# Point mutations in a minibinder against Puccinia BLOC-1 subunit 1

The binder covers a long, largely hydrophobic surface, edged with charged residues, on the helices of biogenesis of lysosome-related organelles complex 1 (BLOC-1) subunit 1 from Puccinia. It has 93 residues, forming an acidic N-terminal tail and two helices, the first of which supplies most of the interface.

Target sequence: MSHHPTTQERRSSSPRNIHTPPASTGNEDPKPSDQAILSTPPTTTQTTNPHLVLRDKVHALSKDWLAGMRADFLEVQELMNINQQLAQDFGDWVEAGAIDSLVRQEKVLRESLNDIHFLESQAEAERDRMDLAISEMKRITDRLLDSSS

Starting binder: DDDDDDDDDDDDDGDDDEELIDMLKKAEDIKEKLKKIHLRALSRLIRFLEALLEELEEEAKENGDDEPLQDLISFVKSALKDFKKSYKKVRKR

Backbone model:
């Protein structure tokens, strides 16, 4: 039961485009304007095109956010490695037969190791949600620009 | 090895208690650090989304009828609400 530490990077681009709701225009009438984004395509590349500026800001901010997430991921990985060593040290301590006088503290440590595992899993799930949100914002921003280009 | 050998079977009751106490301290430290990293990541994302929302709402002053812009604003507001809720939940742990 080793939750495994190969969680290097879950292929950060796994969050694909969350399906835009095609239902918003349904298949009955997905006219060229079913993506309202097409309503302003001509404003690309102009120095005053606010959508290009916005996309650049989103991408720059997401780049900074991704760098912070990578640093956080490396810290979490280090903590997972430390926890694995701690679990090994605990197993060695139990094998050495030091149970009788410290049974209550052993239980607390075992519960703490389980809590750490749960916290690691929650942090990873939250990171996935954050990655998905950033990817969805990039897609929506790019759709805005598709209406401009 | 003089210190290591002394620890080996030198004193089995005191060293055992200290090893377990040290393991308990390490476990608590790991839990605190995971919570801190989680809160830091949430705070960073929340600040990013707040800055982005401010930019989007300013742009909407001129282009408020732009449906894709309003979609993005709605998404960012929803994500902010969700991540602020997560922040509060993690902080209470």
């Amino acid at each position: 039961m080793s939750h495994h530490p190969t969680t290097q990077e879950r292929r950060s681009s796994s969050p694909r485009n969350i399906h835009t709701p095609p239902a918003s225009t349904g298949n009955e009438d997905p006219k060229p304007s079913d993506q309202a984004i097409l309503s302003t395509p001509p404003t690309t590349t102009q120095t005053t095109n606010p959508h290009l500026v916005l996309r650049d800001k989103v991408h720059a901010l997401s780049k900074d956010w991704l760098a912070g997430m990578r640093a956080d991921f490396l810290e979490v990985q280090e903590l997972m490695n430390i926890n694995q060593q701690l679990a090994q040290d605990f197993g060695d301590w139990v094998e050495a037969g030091a149970i009788d006088s410290l049974v209550r503290q052993e239980k607390v440590l075992r519960e703490s190791l389980n809590d750490i595992h749960f916290l690691e899993s929650q942090a990873e799930a939250e990171r996935d949600r954050m990655d998905l949100a950033i990817s969805e914002m990039k897609r929506i921003t790019d759709r805005l620009l598709d209406s401009s280009s | 090895d003089d210190d290591d050998d002394d620890d080996d079977d030198d004193d089995d009751d005191g060293d055992d208690d200290e090893e377990l106490i040290d393991m308990l301290k390490k476990a608590e430290d790991i839990k605190e650090k995971l919570k801190k990293i989680h809160l830091r990541a949430l705070s960073r994302l929340i600040r990013f989304l707040e800055a982005l929302l401010e930019e989007l709402e300013e742009e909407a002053k001129e282009n408020g009828d732009d449906e894709p812009l309003q979609d993005l604003i709605s998404f960012v507001k929803s994500a902010l609400k969700d991540f602020k809720k997560s922040y509060k939940k993690v902080r209470k742990r």

All structures and binding outcomes here come from prediction rather than experiment. Each step mutates the best design so far, called the parent, and is compared with it.

## 1. D16N+L34Y

With D16N+L34Y, the binder is predicted to grip the target about as well as before. In the first helix, Asn16 trades a contact with the target's Ala98 for a backbone hydrogen bond to Trp93. The larger Tyr34 leaves the target's Val76 but reaches Ile116 and hydrogen-bonds to Glu120. These exchanges bring no net benefit, and the parent stays.

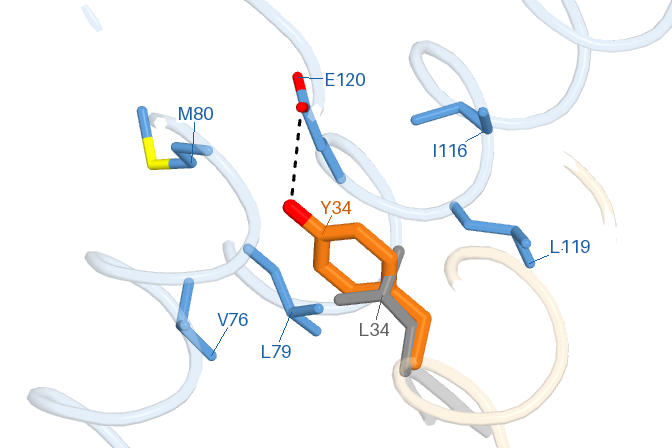
L34Y near target Val76, Leu79, Ile116 and Glu120, with the old side chain gray, the new one orange and target residues blue. Dashes in these pictures mark polar contacts in a single prediction; the text counts only contacts that most of the models share.

## 2. E55D+P68D

The computed effect of E55D+P68D on binding is favorable. Asp55, late in the first helix, keeps the salt bridge to the target's Lys57. In the second helix, Pro68 touched only the target's Leu144, whereas Asp68 adds a salt bridge to Arg143 and a hydrogen bond to Ser147. These polar partners offer a plausible explanation, although neither mutation is tested alone. Both are carried forward.

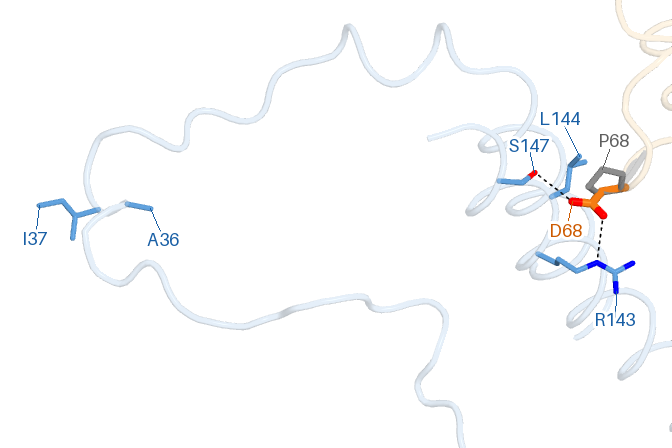
P68D beside target Arg143, Leu144 and Ser147.

## 3. D17A

D17A gives a binder modelled to be as tight as the parent. Asp17 only grazes the target's Leu102, and Ala17 settles against it. A methyl group suits a leucine neighbor, but the contact is apparently too small to matter, so Asp17 remains.

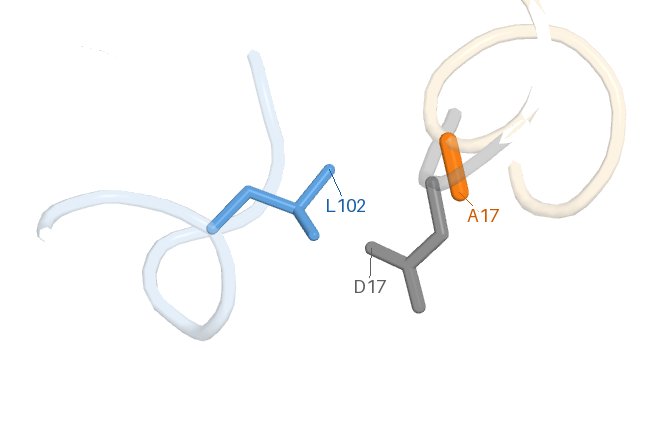
D17A next to target Leu102.

## 4. D3E+D16P

The predicted outcome of D3E+D16P is no real change in binding. Tail position 3 makes no lasting contact with either acid. Pro16 replaces faint contacts with the target's Trp93 and Leu102 with a backbone hydrogen bond to Trp93, as Asn16 also formed. That bond seems insufficient by itself, and neither mutation is kept.

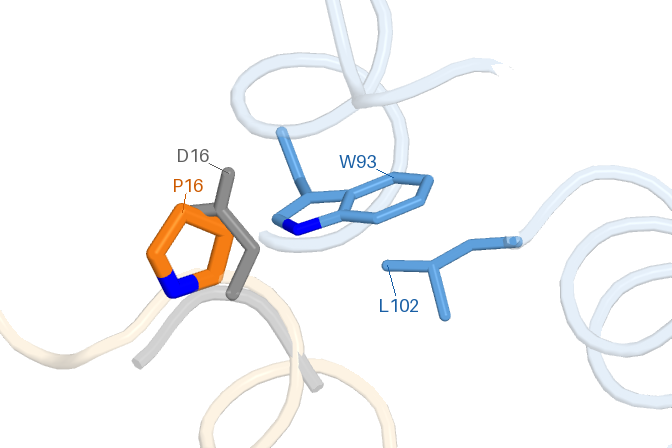
D16P near target Trp93 and Leu102.

## 5. D3S

With D3S, the expected grip on the target is about the same. Neither Asp3 nor Ser3 engages the target steadily, so removing this one tail charge appears immaterial. The parent is retained.

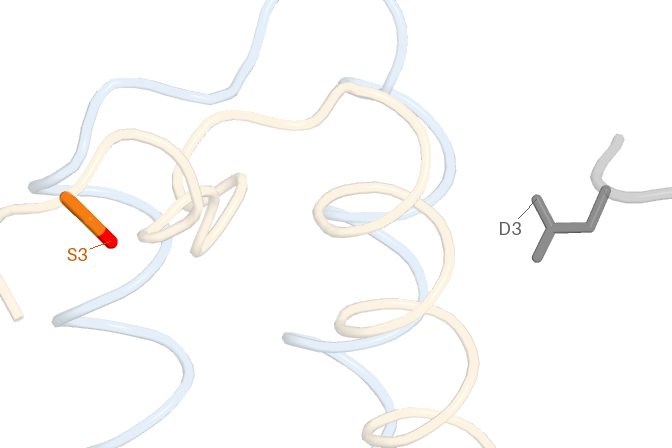
D3S, with the old binder laid onto the new pose and no target residue close enough to draw.

## 6. L24Q+F75Y

The modelled effect of L24Q+F75Y is neutral. In the first helix, Gln24 gives up the target's Val108, keeps Leu109 and hydrogen-bonds to Ser112. In the second, Tyr75 holds the target's Ala133, Glu136 and Met137 but loses Ile140. The new hydrogen bond may offset the lost nonpolar packing. The pair is not adopted.

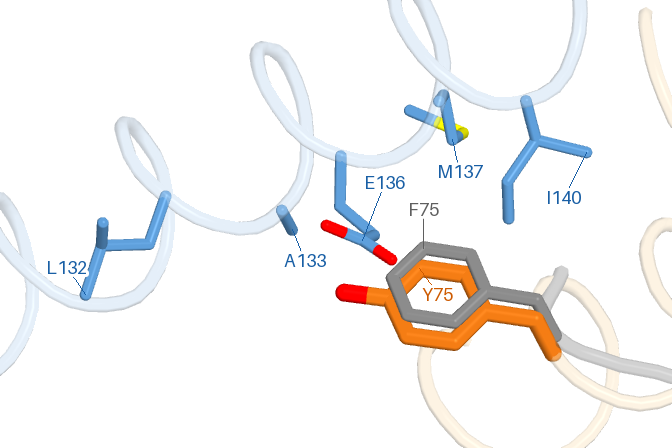
F75Y among target Ala133, Glu136, Met137 and Ile140.

## 7. D16R

D16R yields a binder predicted to be tighter than the parent. Where Asp16 merely brushed the target, Arg16 makes the backbone hydrogen bond to Trp93, bonds to the backbone of Trp93 and Gly97, and lies against Trp93, Ala96 and Ile99. Its long side chain and guanidinium donors probably cap the end of this target helix, which Asn16 and Pro16 did not. D16R joins the parent.

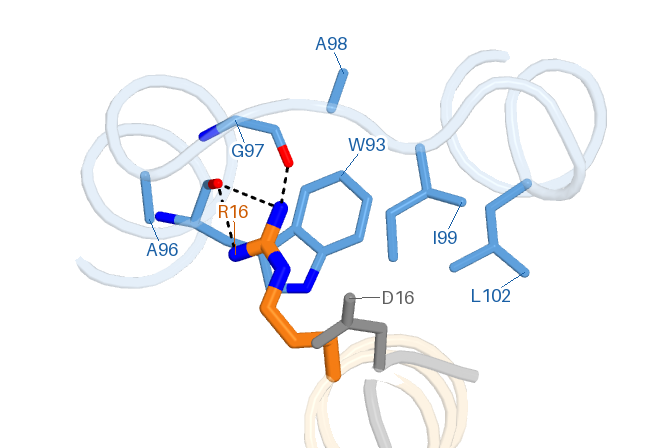
D16R beside target Trp93, Ala96, Gly97 and Ile99.

## 8. L20Y+F83N

The computed outcome of L20Y+F83N is a loss of binding. In the first helix, Tyr20 keeps the target's Trp93 and Gln105 but loses Leu102, and the binder's Arg16 leaves Ala96 and Ile99. In the second, Phe83 rested on the target's Arg129, Met130 and Ala133, while the small, polar Asn83 scarcely reaches the first two. Either change could be responsible, and both are dropped.

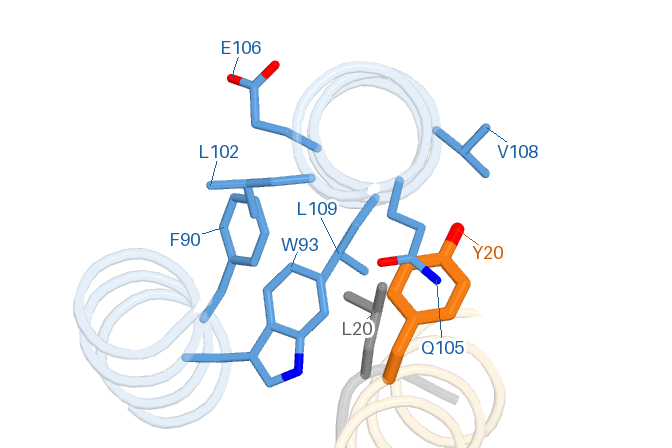
L20Y near target Trp93, Leu102 and Gln105.

## 9. L20I+L42R

With L20I+L42R, the binder is predicted to grip far worse. Ile20 exchanges the target's Leu102 for Phe90 and Leu109. Midway along the first helix, Arg42 keeps leucine's contacts with the target's Glu126 and Met130 and adds a salt bridge to Glu126. Elsewhere, the binder's Lys31 loses its hydrogen bond to Ser112, and Ala41 leaves Met130. A charge beside Met130 or β-branching at position 20 may disturb the fit, but the contacts do not clearly explain so large a loss. The parent stays.

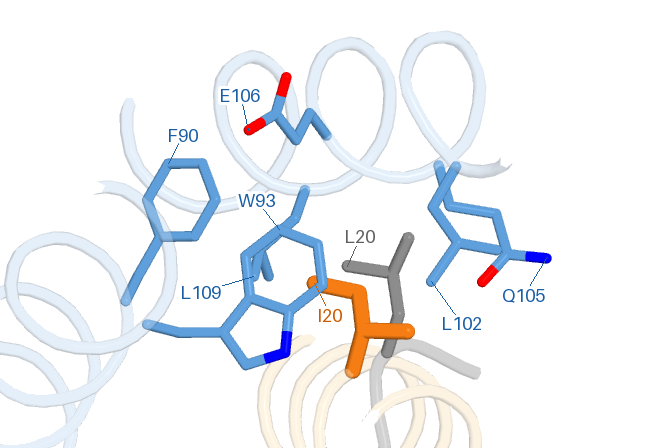
L20I near target Phe90, Trp93, Leu102 and Leu109.

## 10. K33R

The expected effect of K33R is negligible. Lysine and arginine at this first-helix position both lie against the target's Leu79, presumably through their similar aliphatic stems. Lys33 remains.

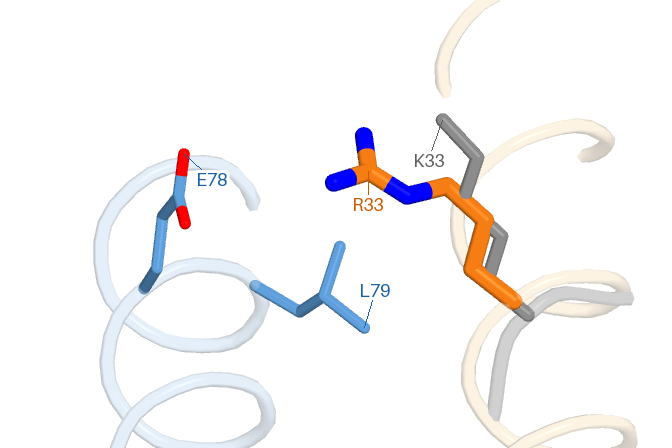
K33R beside target Glu78 and Leu79.

## 11. D5I+H38T

D5I+H38T produces a tighter predicted binder than the parent. Tail position 5 has no stable contact before or after. In the first helix, the smaller Thr38 keeps the target's Glu126 and releases Ala123. The binder's Leu34 gains contacts with Leu119 and Glu120, and its Ser86 hydrogen-bonds to Arg129. Less bulk at position 38 may let neighbors settle closer, but a contribution from the tail cannot be excluded. Both mutations are carried forward.

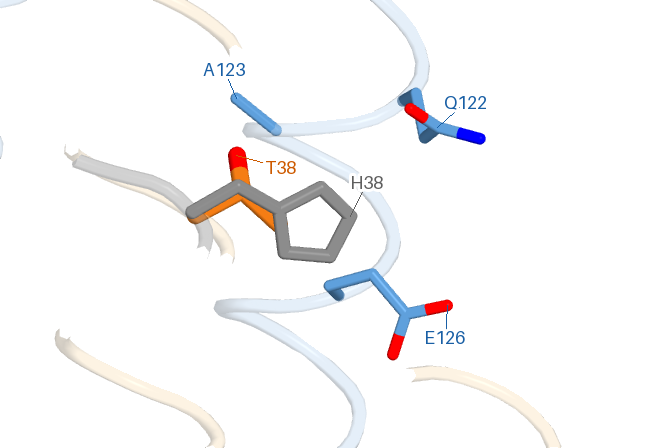
H38T near target Gln122, Ala123 and Glu126.

## 12. I30L+T38V

The modelled outcome of I30L+T38V is weaker binding. Leu30, in the first helix, keeps the target's Ile82 and Asn83 but swaps Ile116 for Leu79. Val38, which has a methyl in place of threonine's hydroxyl, shifts from the target's Glu126 to Ala123. The binder's Lys31 also loses Ser112 and Leu119. This step cannot separate the two mutations, and neither is kept.

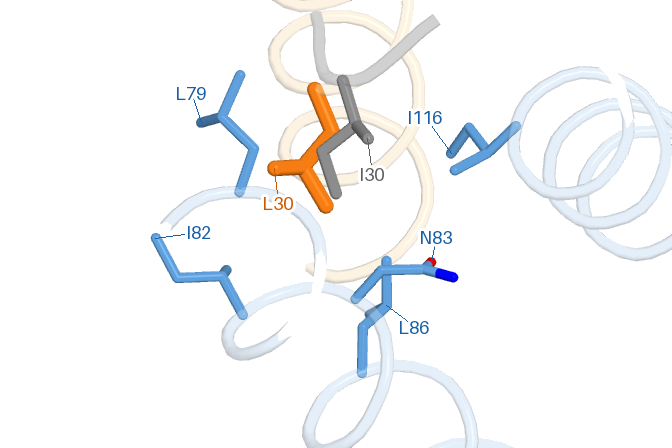
I30L among target Leu79, Ile82, Asn83 and Ile116.

## 13. F48Q

With F48Q, the computed grip is far worse. Phe48, in the first helix, bridges the target's Leu61 and Met137, whereas Gln48 reaches only Leu61. A polar amide is probably a poor substitute for an aromatic ring in this hydrophobic patch. The binder's distant Arg16 also loses Ala96 and Ile99, suggesting a wider disturbance. Phe48 stays.

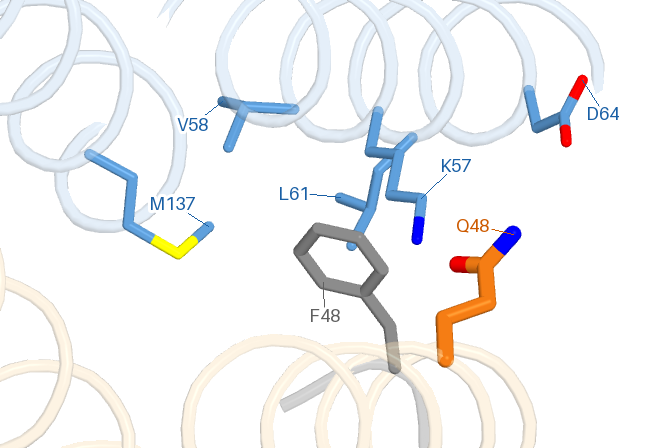
F48Q near target Leu61 and Met137.

## 14. D66N

The predicted effect of D66N is null. In the loop between the binder's helices, both residues only skim the target's His51, Leu144 and Ser147, so the charge seems unimportant. The parent is unchanged.

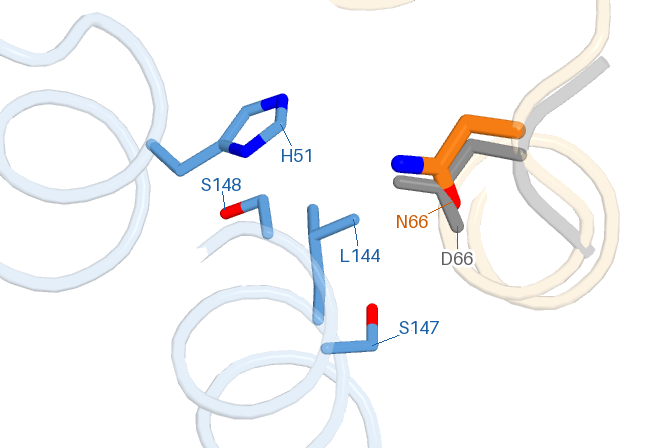
D66N near target His51, Leu144 and Ser147.

## 15. I30L

I30L alone gives a binder expected to be as tight as the parent. Leu30 now keeps the target's Ile82, Asn83 and Ile116 and adds Leu79. The loss in step 12 therefore probably reflects T38V or the combination, and a polar residue may suit the site beside the target's Glu126. Ile30 is retained.

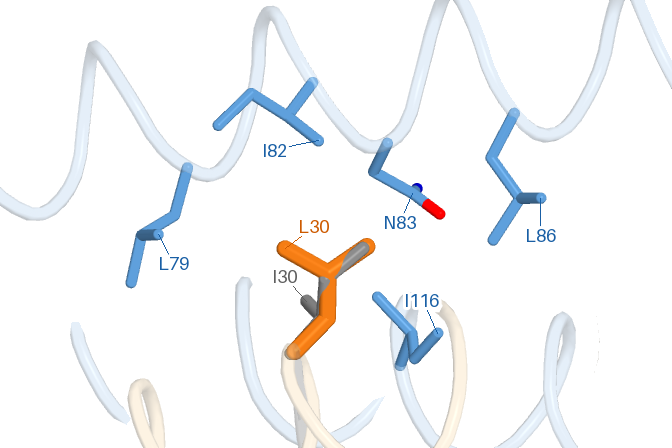
I30L among target Leu79, Ile82, Asn83 and Ile116.

## 16. R16M+L45M

The computed outcome of R16M+L45M is a large loss of binding. Met16 has no side-chain hydrogen-bond donors and holds none of arginine's contacts with the target's Trp93, Ala96, Gly97 and Ile99. In the first helix, Met45 preserves leucine's packing on the target's Trp65, Met130 and Ile134. With step 7, this points to losing Arg16 as the likelier cause, though L45M is not isolated. Both are discarded.

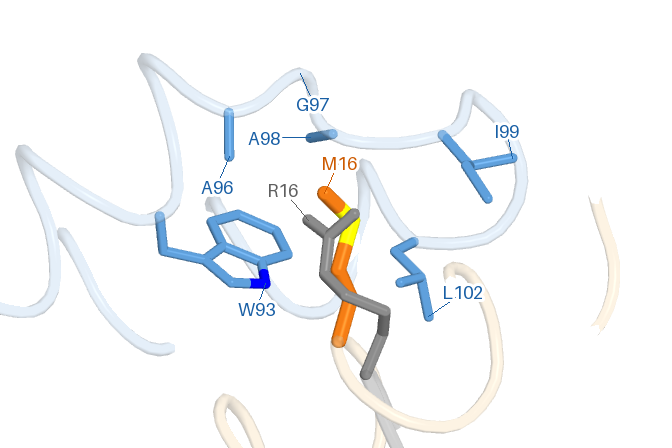
R16M near target Trp93, Ala96, Gly97 and Ile99.

## 17. L20M+D68E

With L20M+D68E, the predicted grip is about the same. Met20 keeps the target's Trp93 and Gln105 and trades Leu102 for Glu106 and Leu109. Glu68 leaves the target's Arg143 but keeps Leu144 and the hydrogen bond to Ser147. Since Met20 also gives up Leu102, that contact alone is unlikely to explain steps 8 and 9. The parent stands.

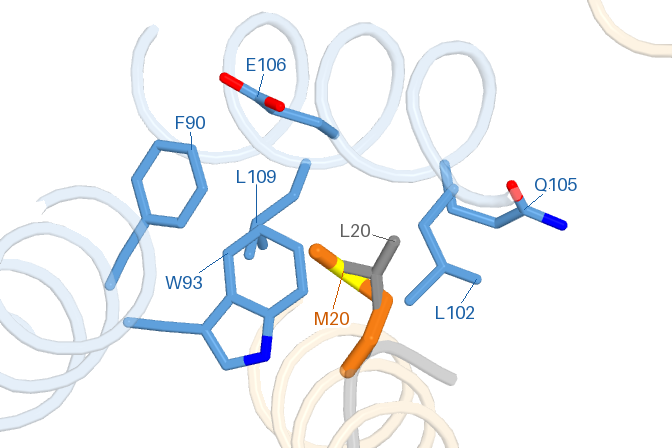
L20M near target Trp93, Leu102, Gln105, Glu106 and Leu109.

## The final design and what the target favors

The best design comes from step 11 and carries D5I+D16R+H38T+E55D+P68D. It is predicted to bind far better than the starting binder, with a confidently modelled interface.

Final binder: DDDDIDDDDDDDDGDRDEELIDMLKKAEDIKEKLKKITLRALSRLIRFLEALLEDLEEEAKENGDDEDLQDLISFVKSALKDFKKSYKKVRKR

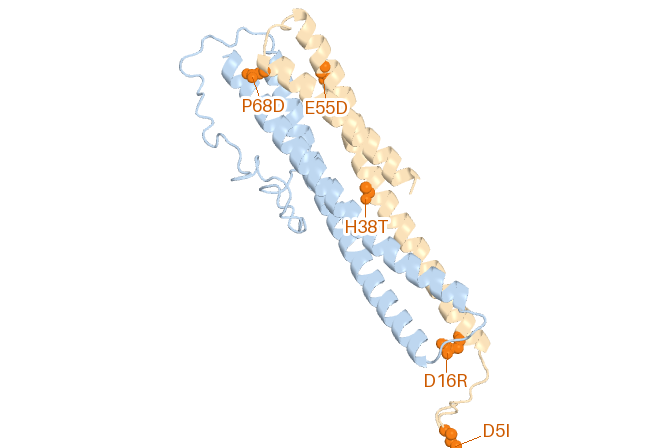
The final complex, with the target pale blue, the binder pale orange and side chains that differ from the start as orange spheres.

The predictions favor a continuous hydrophobic face, formed by binder positions 20, 23, 24, 30, 34, 45, 48 and 52 in the first helix and 72, 75 and 83 in the second. They support phenylalanine at 48, leucine or methionine at 20, and isoleucine or leucine at 30.

Around that face, they favor arginine at binder position 16 to engage the target's backbone near Trp93, threonine at 38 beside Glu126, and an acid at 68 near Ser147. Binder Lys31, Arg40 and Asp55 supply salt bridges to the target's Asp115, Asp72 and Glu75, and Lys57, respectively. The substitutions tried at binder positions 3, 17, 33 and 66 make little predicted difference.

The clearest change to avoid is a polar replacement for the binder's Phe48. Met16 and Val38 are also suspect, as are Tyr20, Ile20, Arg42 and Asn83, although each appears only in a double mutant. An added hydrogen bond or salt bridge does not by itself ensure better predicted binding.